Changing a small binder against a Kutzneria immunity protein

The target was immunity protein 50 of a polymorphic toxin system from Kutzneria, or possibly one domain of it. Its binding site lay mostly on beta strands, whose exposed edges can hydrogen-bond to a partner's backbone.

Target sequence: MSELWSSDRSFHPMQFTVSHSRLVLRGFGDSTEDYIDVEFIGVDRMELSRIMSGGIVLRTVETHEGYRPRESPRALLQVEIEWPGGVGFVAAQLVRVIRHSAGGVDPELVLVEPERAE

Starting binder, a 66-residue miniprotein: RSLERELAENGPQVIDANGRLRIKPLTGEPYIEILFAGKIRFLLRYDPKTDRITLERLPDPDEEQQ

Predicted complex (target, then binder):
Amino acid sequence: MSELWSSDRSFHPMQFTVSHSRLVLRGFGDSTEDYIDVEFIGVDRMELSRIMSGGIVLRTVETHEGYRPRESPRALLQVEIEWPGGVGFVAAQLVRVIRHSAGGVDPELVLVEPERAE
Amino acid sequence: RSLERELAENGPQVIDANGRLRIKPLTGEPYIEILFAGKIRFLLRYDPKTDRITLERLPDPDEEQQ
């Protein structure tokens, strides 16, 4: 179990796109122009609430109750999402954290996991 | 119930731009089947009692048939 990233914002599922199995969780700051996206690509399993209030912590785990990883040469990331009201879970090929700031600043890539292989 | 047609026509989004579940399962329905390229690829459940969204990816459709 290893902490990837945390934020004191509330997050909610913003979008799920089937063609890339892409999940976006969004957390607003002080304005709608100030937000953080947690983006998962290649989602195999998702277990969330519509609103995860009071801050979240993302952790990689080796096992998650009720989830059996597929028999695949490539292991998926298993990410637990903790907030004061509960625990969520996403199994996916990768996760990215992207910060959007007010004032026309370009988005910042905060985190990518796994880092590029090879 | 035109869920299959709606997904095919409107694309694969299940949560709208406002963060709301675009395709809402009815209470008592255990899941919504989500298609990609004409095949059921995901099951999506929403439990309004617990406010819990669960999505799981399905194995190869050929393996699901008899």

Every structure and binding outcome described here was computed rather than measured.

At the start, the binder's fifth strand paired with target D44, M46 and L48, while its first strand rested against target P13, F16 and T17. All changes were made in the binder, and each mutant was compared with its parent, the best design up to that point.

The first mutant, R5Q with E56D, was predicted to improve binding. Helix position 5 had no steady target contact before or after, and the shorter acid at 56, in the fifth strand, kept the salt bridge to target R45. Elsewhere, binder Q13 gained backbone hydrogen bonds to target M14 and F16. That pairing may have helped, but neither change obviously explained it. This mutant became the parent.

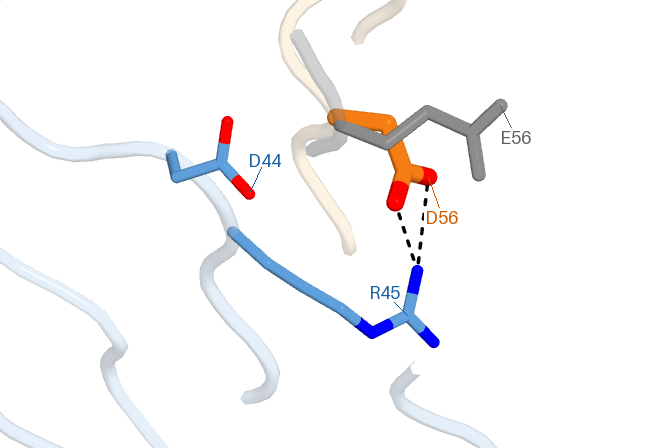
E56D beside target D44 and R45, with the old side chain gray, the new one orange and target residues blue. The close-ups each come from a single predicted structure, whose polar contacts are dashed; the text counts only contacts that most of the models share.

P12F with F36R was predicted to improve binding greatly. In the first strand, proline had touched only target P13, whereas phenylalanine also reached M14, Q15, F16 and L23. Position 36, in the third strand, only grazed target V18 with either side chain. A large ring covering a mostly nonpolar patch seemed the likelier cause, although the changes were not separated. Both were carried forward.

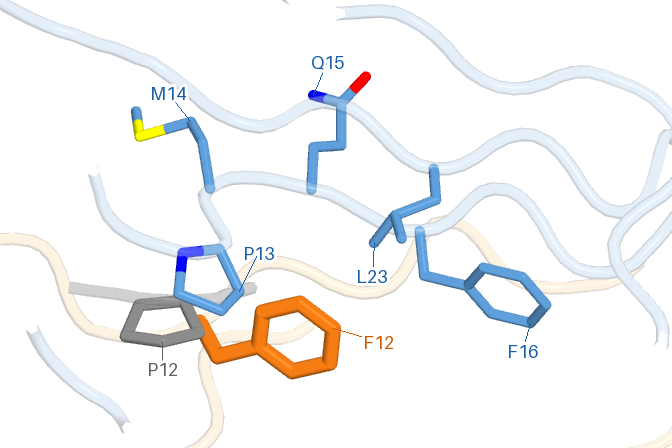
P12F with target P13, M14, Q15, F16 and L23.

For L26Y with I53L, the prediction was greatly impaired binding. Loop residue 26 and fifth-strand residue 53 both lost contact with target R50, though L53 still touched target P13 and M46 and kept its backbone bond to L48. Which change mattered was unclear, and the parent stayed.

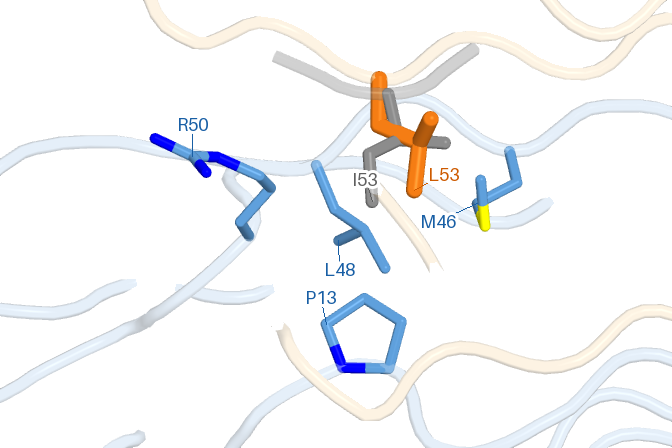
I53L with target P13, M46, L48 and R50.

E6D with R57E was also predicted to impair binding greatly. The shorter helix residue no longer reached target T32. At the end of the fifth strand, E57 kept the backbone pairing with target D44 and gained a salt bridge to R74, but it lost a backbone hydrogen bond with R70 and placed a negative charge beside D44. Repulsion there may have outweighed the new bridge.

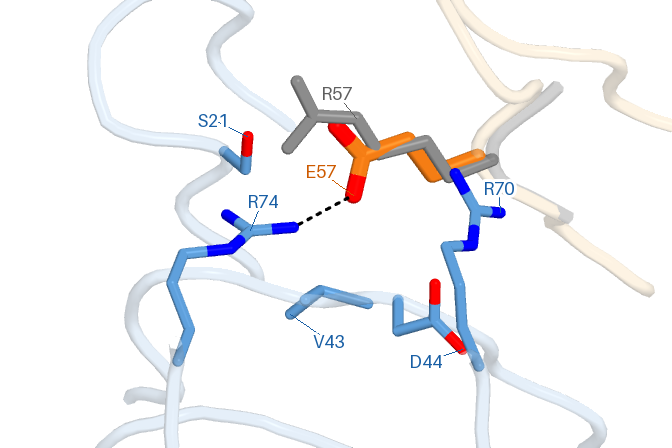
R57E with target S21, V43, D44, R70 and R74.

Combining L3P and F12L was predicted to impair binding. Position 3 lost its contact with target F28, and proline, lacking a backbone NH, may have disturbed the helix. L12 still touched target P13, M14 and Q15 but fell short of F16 and L23. The two effects could not be told apart.

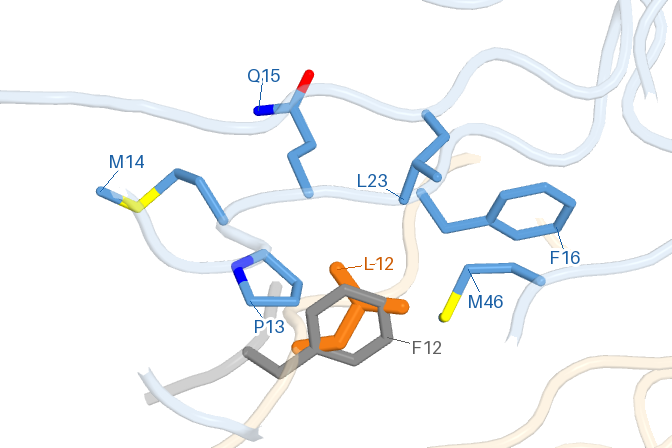
F12L with target P13, M14, Q15, F16, L23 and M46.

I53L with D56E left predicted binding about the same, so the parent was kept. L53 again lost target R50 while holding its backbone bond, and E56 lay against target R45 without a salt bridge. Neither lost interaction looked essential.

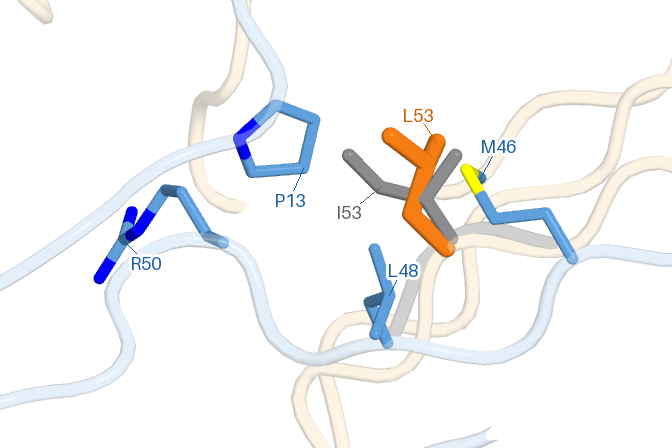
I53L with target P13, M46, L48 and R50.

R1T and L3M together made no clear difference to predicted binding. The terminal arginine had only brushed target T32, and threonine made no steady contact. M3 touched target F28 and T32 lightly, where leucine had rested on F28. This end of the binder appeared to tolerate looser contact.

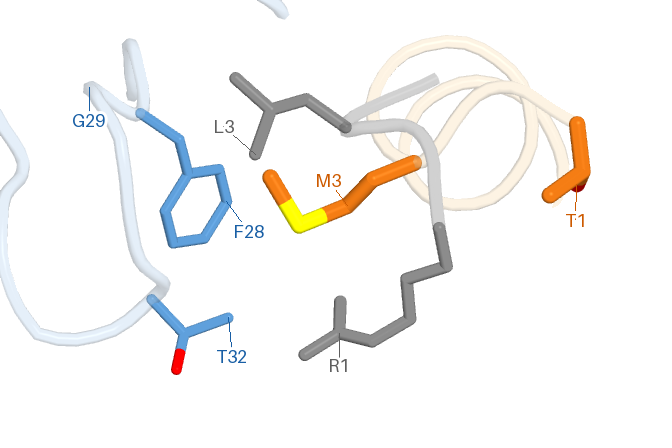
L3M and R1T near target F28, G29 and T32.

With L7I and L21F, predicted binding was essentially unchanged. In the helix, I7 kept target H12 and F28 and added I51, while second-strand position 21 lost a faint contact with target Q15. Exchanging one nonpolar side chain for another at these sites brought no net gain.

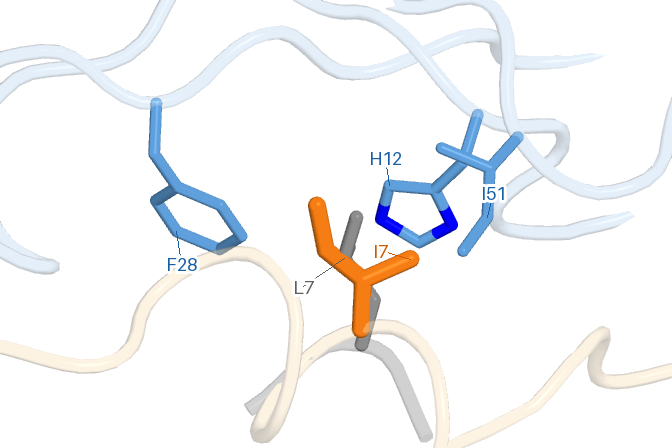
L7I with target H12, F28 and I51.

L21P with I53L was predicted to impair binding severely. L53 behaved as before, and P21 made no steady target contact, while binder Q13 lost its side-chain contacts with target Q15. Because I53L had been tolerated in another pairing, the proline was the stronger suspect, perhaps by distorting the binder's own sheet.

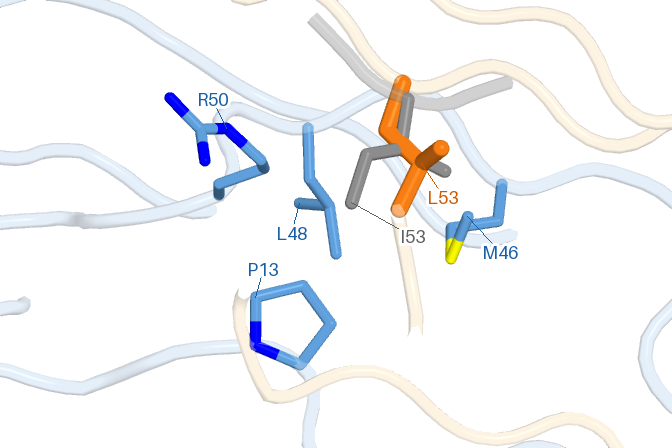
I53L with target P13, M46, L48 and R50.

The pair V14A and Y46D was predicted to impair binding. First-strand V14 had lightly touched target F16 and V18, and fourth-strand Y46 had grazed target R50. Neither replacement made steady contact, and binder Q13 again let go of target Q15. Valine and tyrosine suit strands better than alanine and aspartate, so the cost may have come partly through the binder's fold.

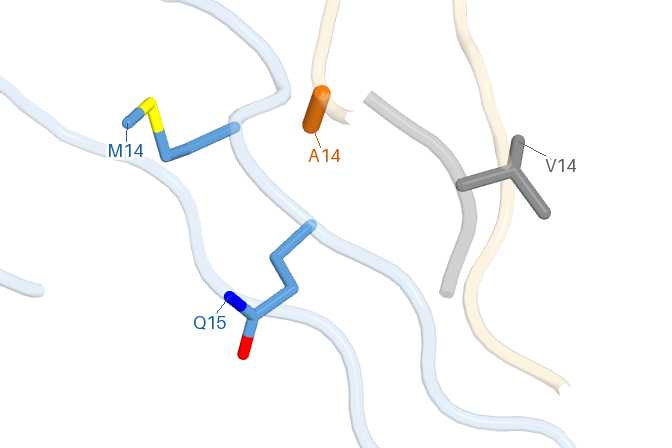
V14A near target M14 and Q15, with the old binder laid onto the new pose.

F12T with I15P was predicted to impair binding. Both first-strand positions lost all steady target contact, including the backbone bonds from I15 to target F16 and V18, and binder Q13 lost its bond to target M14. Threonine offers little nonpolar surface and proline cannot donate a backbone hydrogen bond, so either could have loosened this strand.

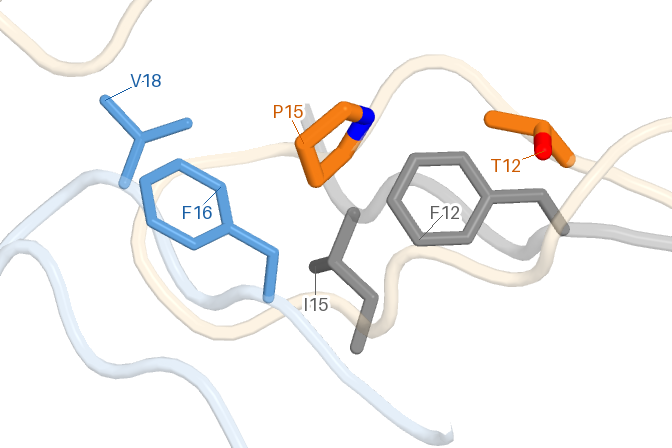
F12T and I15P near target F16 and V18, with the old binder laid onto the new pose.

D51G with D56E was predicted to improve binding. At the start of the fifth strand, glycine gave up the salt bridge and side-chain contact with target R50 but kept the backbone bond to it. E56 again touched target R45 without a salt bridge. The contacts did not explain the gain, though glycine may have eased a tight backbone turn. This mutant became the parent.

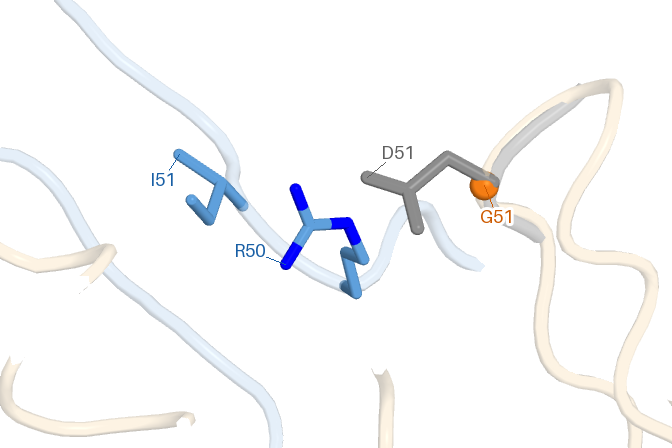
D51G with target R50 and I51.

For I15L with T54V, binding was predicted to be impaired. L15 kept its backbone bonds and its contact with target T17 but lost Q15. In the fifth strand, V54 pressed against target E47, which threonine had only skimmed. Losing isoleucine's strand-friendly shape, or setting a nonpolar group beside an acid, could account for the result.

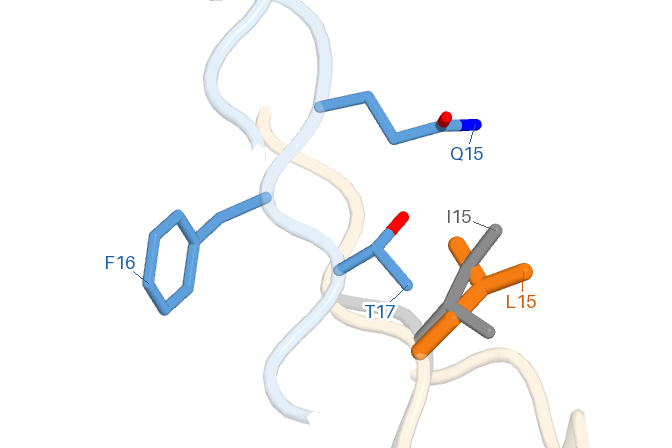
I15L with target Q15, F16 and T17.

L7Q with I15E was likewise predicted to impair binding. In this parent, L7 lay against target H12, R50 and I51, and glutamine held none of them. E15, like L15, preserved the backbone bonds but lost target Q15, suggesting that the side chain at 15 mattered as well as its backbone.

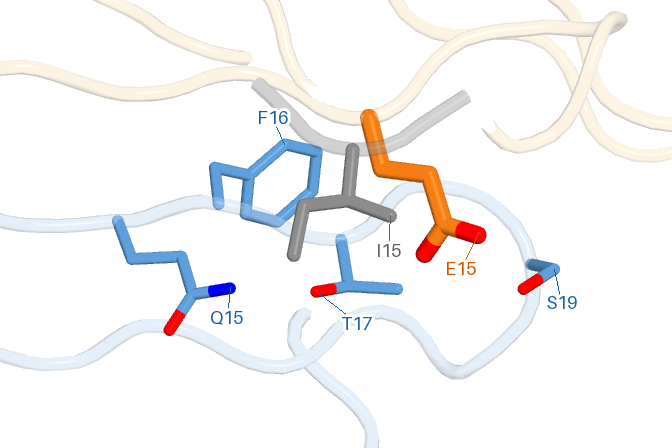
I15E with target Q15, F16, T17 and S19.

Q13Y with L26Y was predicted to impair binding. Y13 kept the strand pairing and touched target M14 and Q15, but lost glutamine's hydrogen bond to Q15. Y26 stayed against target R50, while binder Y46 lost that contact. The missing hydrogen bond may have mattered, but L26Y had now appeared in two weaker mutants and was equally suspect.

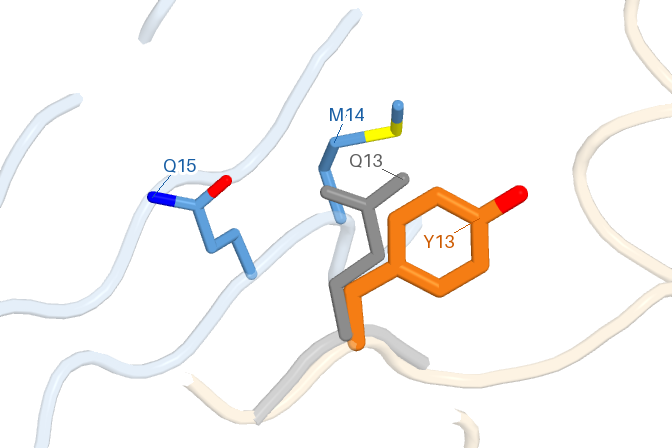
Q13Y with target M14 and Q15.

I23T with I53L had no clear effect on predicted binding. Second-strand position 23 made no steady target contact either way. L53 kept target M46 and the backbone bond to L48 and added P13, further evidence that leucine was acceptable there.

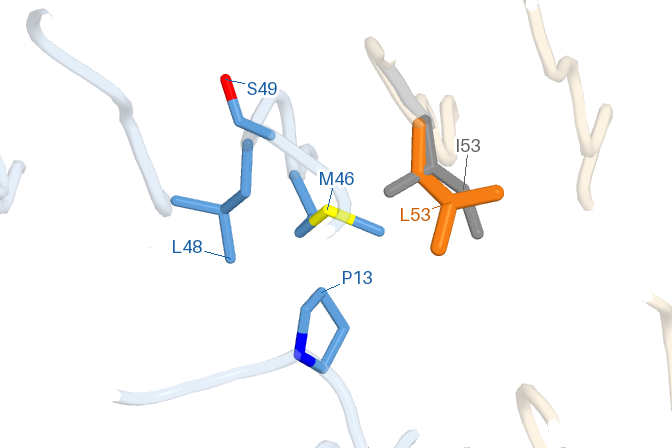
I53L with target P13, M46, L48 and S49.

F12L with I53L also left predicted binding roughly level. L12 again lost target F16 and L23, while L53 gained target P13. Leucine could therefore stand in at 12 in this setting, which hinted that L3P had contributed to the earlier loss, although the parent and partner change differed.

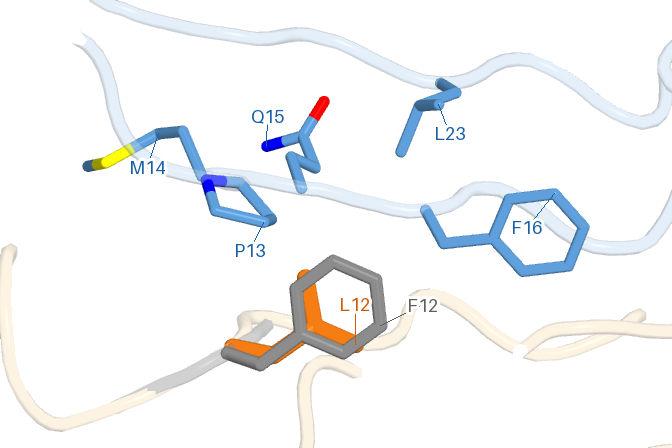
F12L with target P13, M14, Q15, F16 and L23.

L7A with E56M produced little change in predicted binding. A7 kept target H12 and traded R50 and I51 for F28, while binder L3 and E4 made new contacts. M56 lay against target R45 as glutamate had, so a charge at 56 appeared unnecessary.

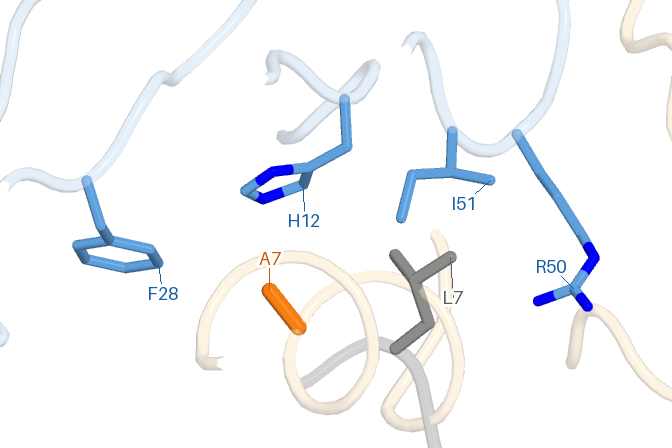
L7A with target H12, F28, R50 and I51.

The best design was the mutant that introduced D51G and D56E. It differed from the start by R5Q, P12F, F36R and D51G, position 56 having returned to glutamate. Its interface was modelled with confidence, and its predicted binding was greatly improved over the start.

Final binder: RSLEQELAENGFQVIDANGRLRIKPLTGEPYIEILRAGKIRFLLRYDPKTGRITLERLPDPDEEQQ

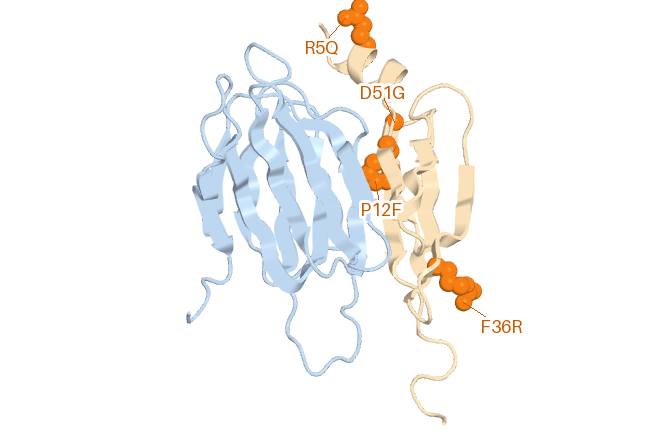
The final complex, with the target pale blue, the binder pale orange and side chains that differ from the start as orange spheres.

Overall, the predictions favored a binder that paired with two target strand edges: binder 13 and 15 with target M14, F16 and V18, and binder 51, 53, 55 and 57 with target R50, L48, M46 and D44. They favored a sizable nonpolar residue at 12, phenylalanine or leucine, along with glutamine at 13, valine at 14 and isoleucine at 15. Position 53 accepted isoleucine or leucine, 7 accepted nonpolar residues, and the best design had glycine at 51. Binder L35, F42 and L55 covered target F16 but were never varied. Salt bridges from 51 and 56 appeared dispensable. The predictions argued against proline in the helix or strands, tyrosine at 26 and an acid at 57 beside target D44, with the caution that every change was tested alongside another.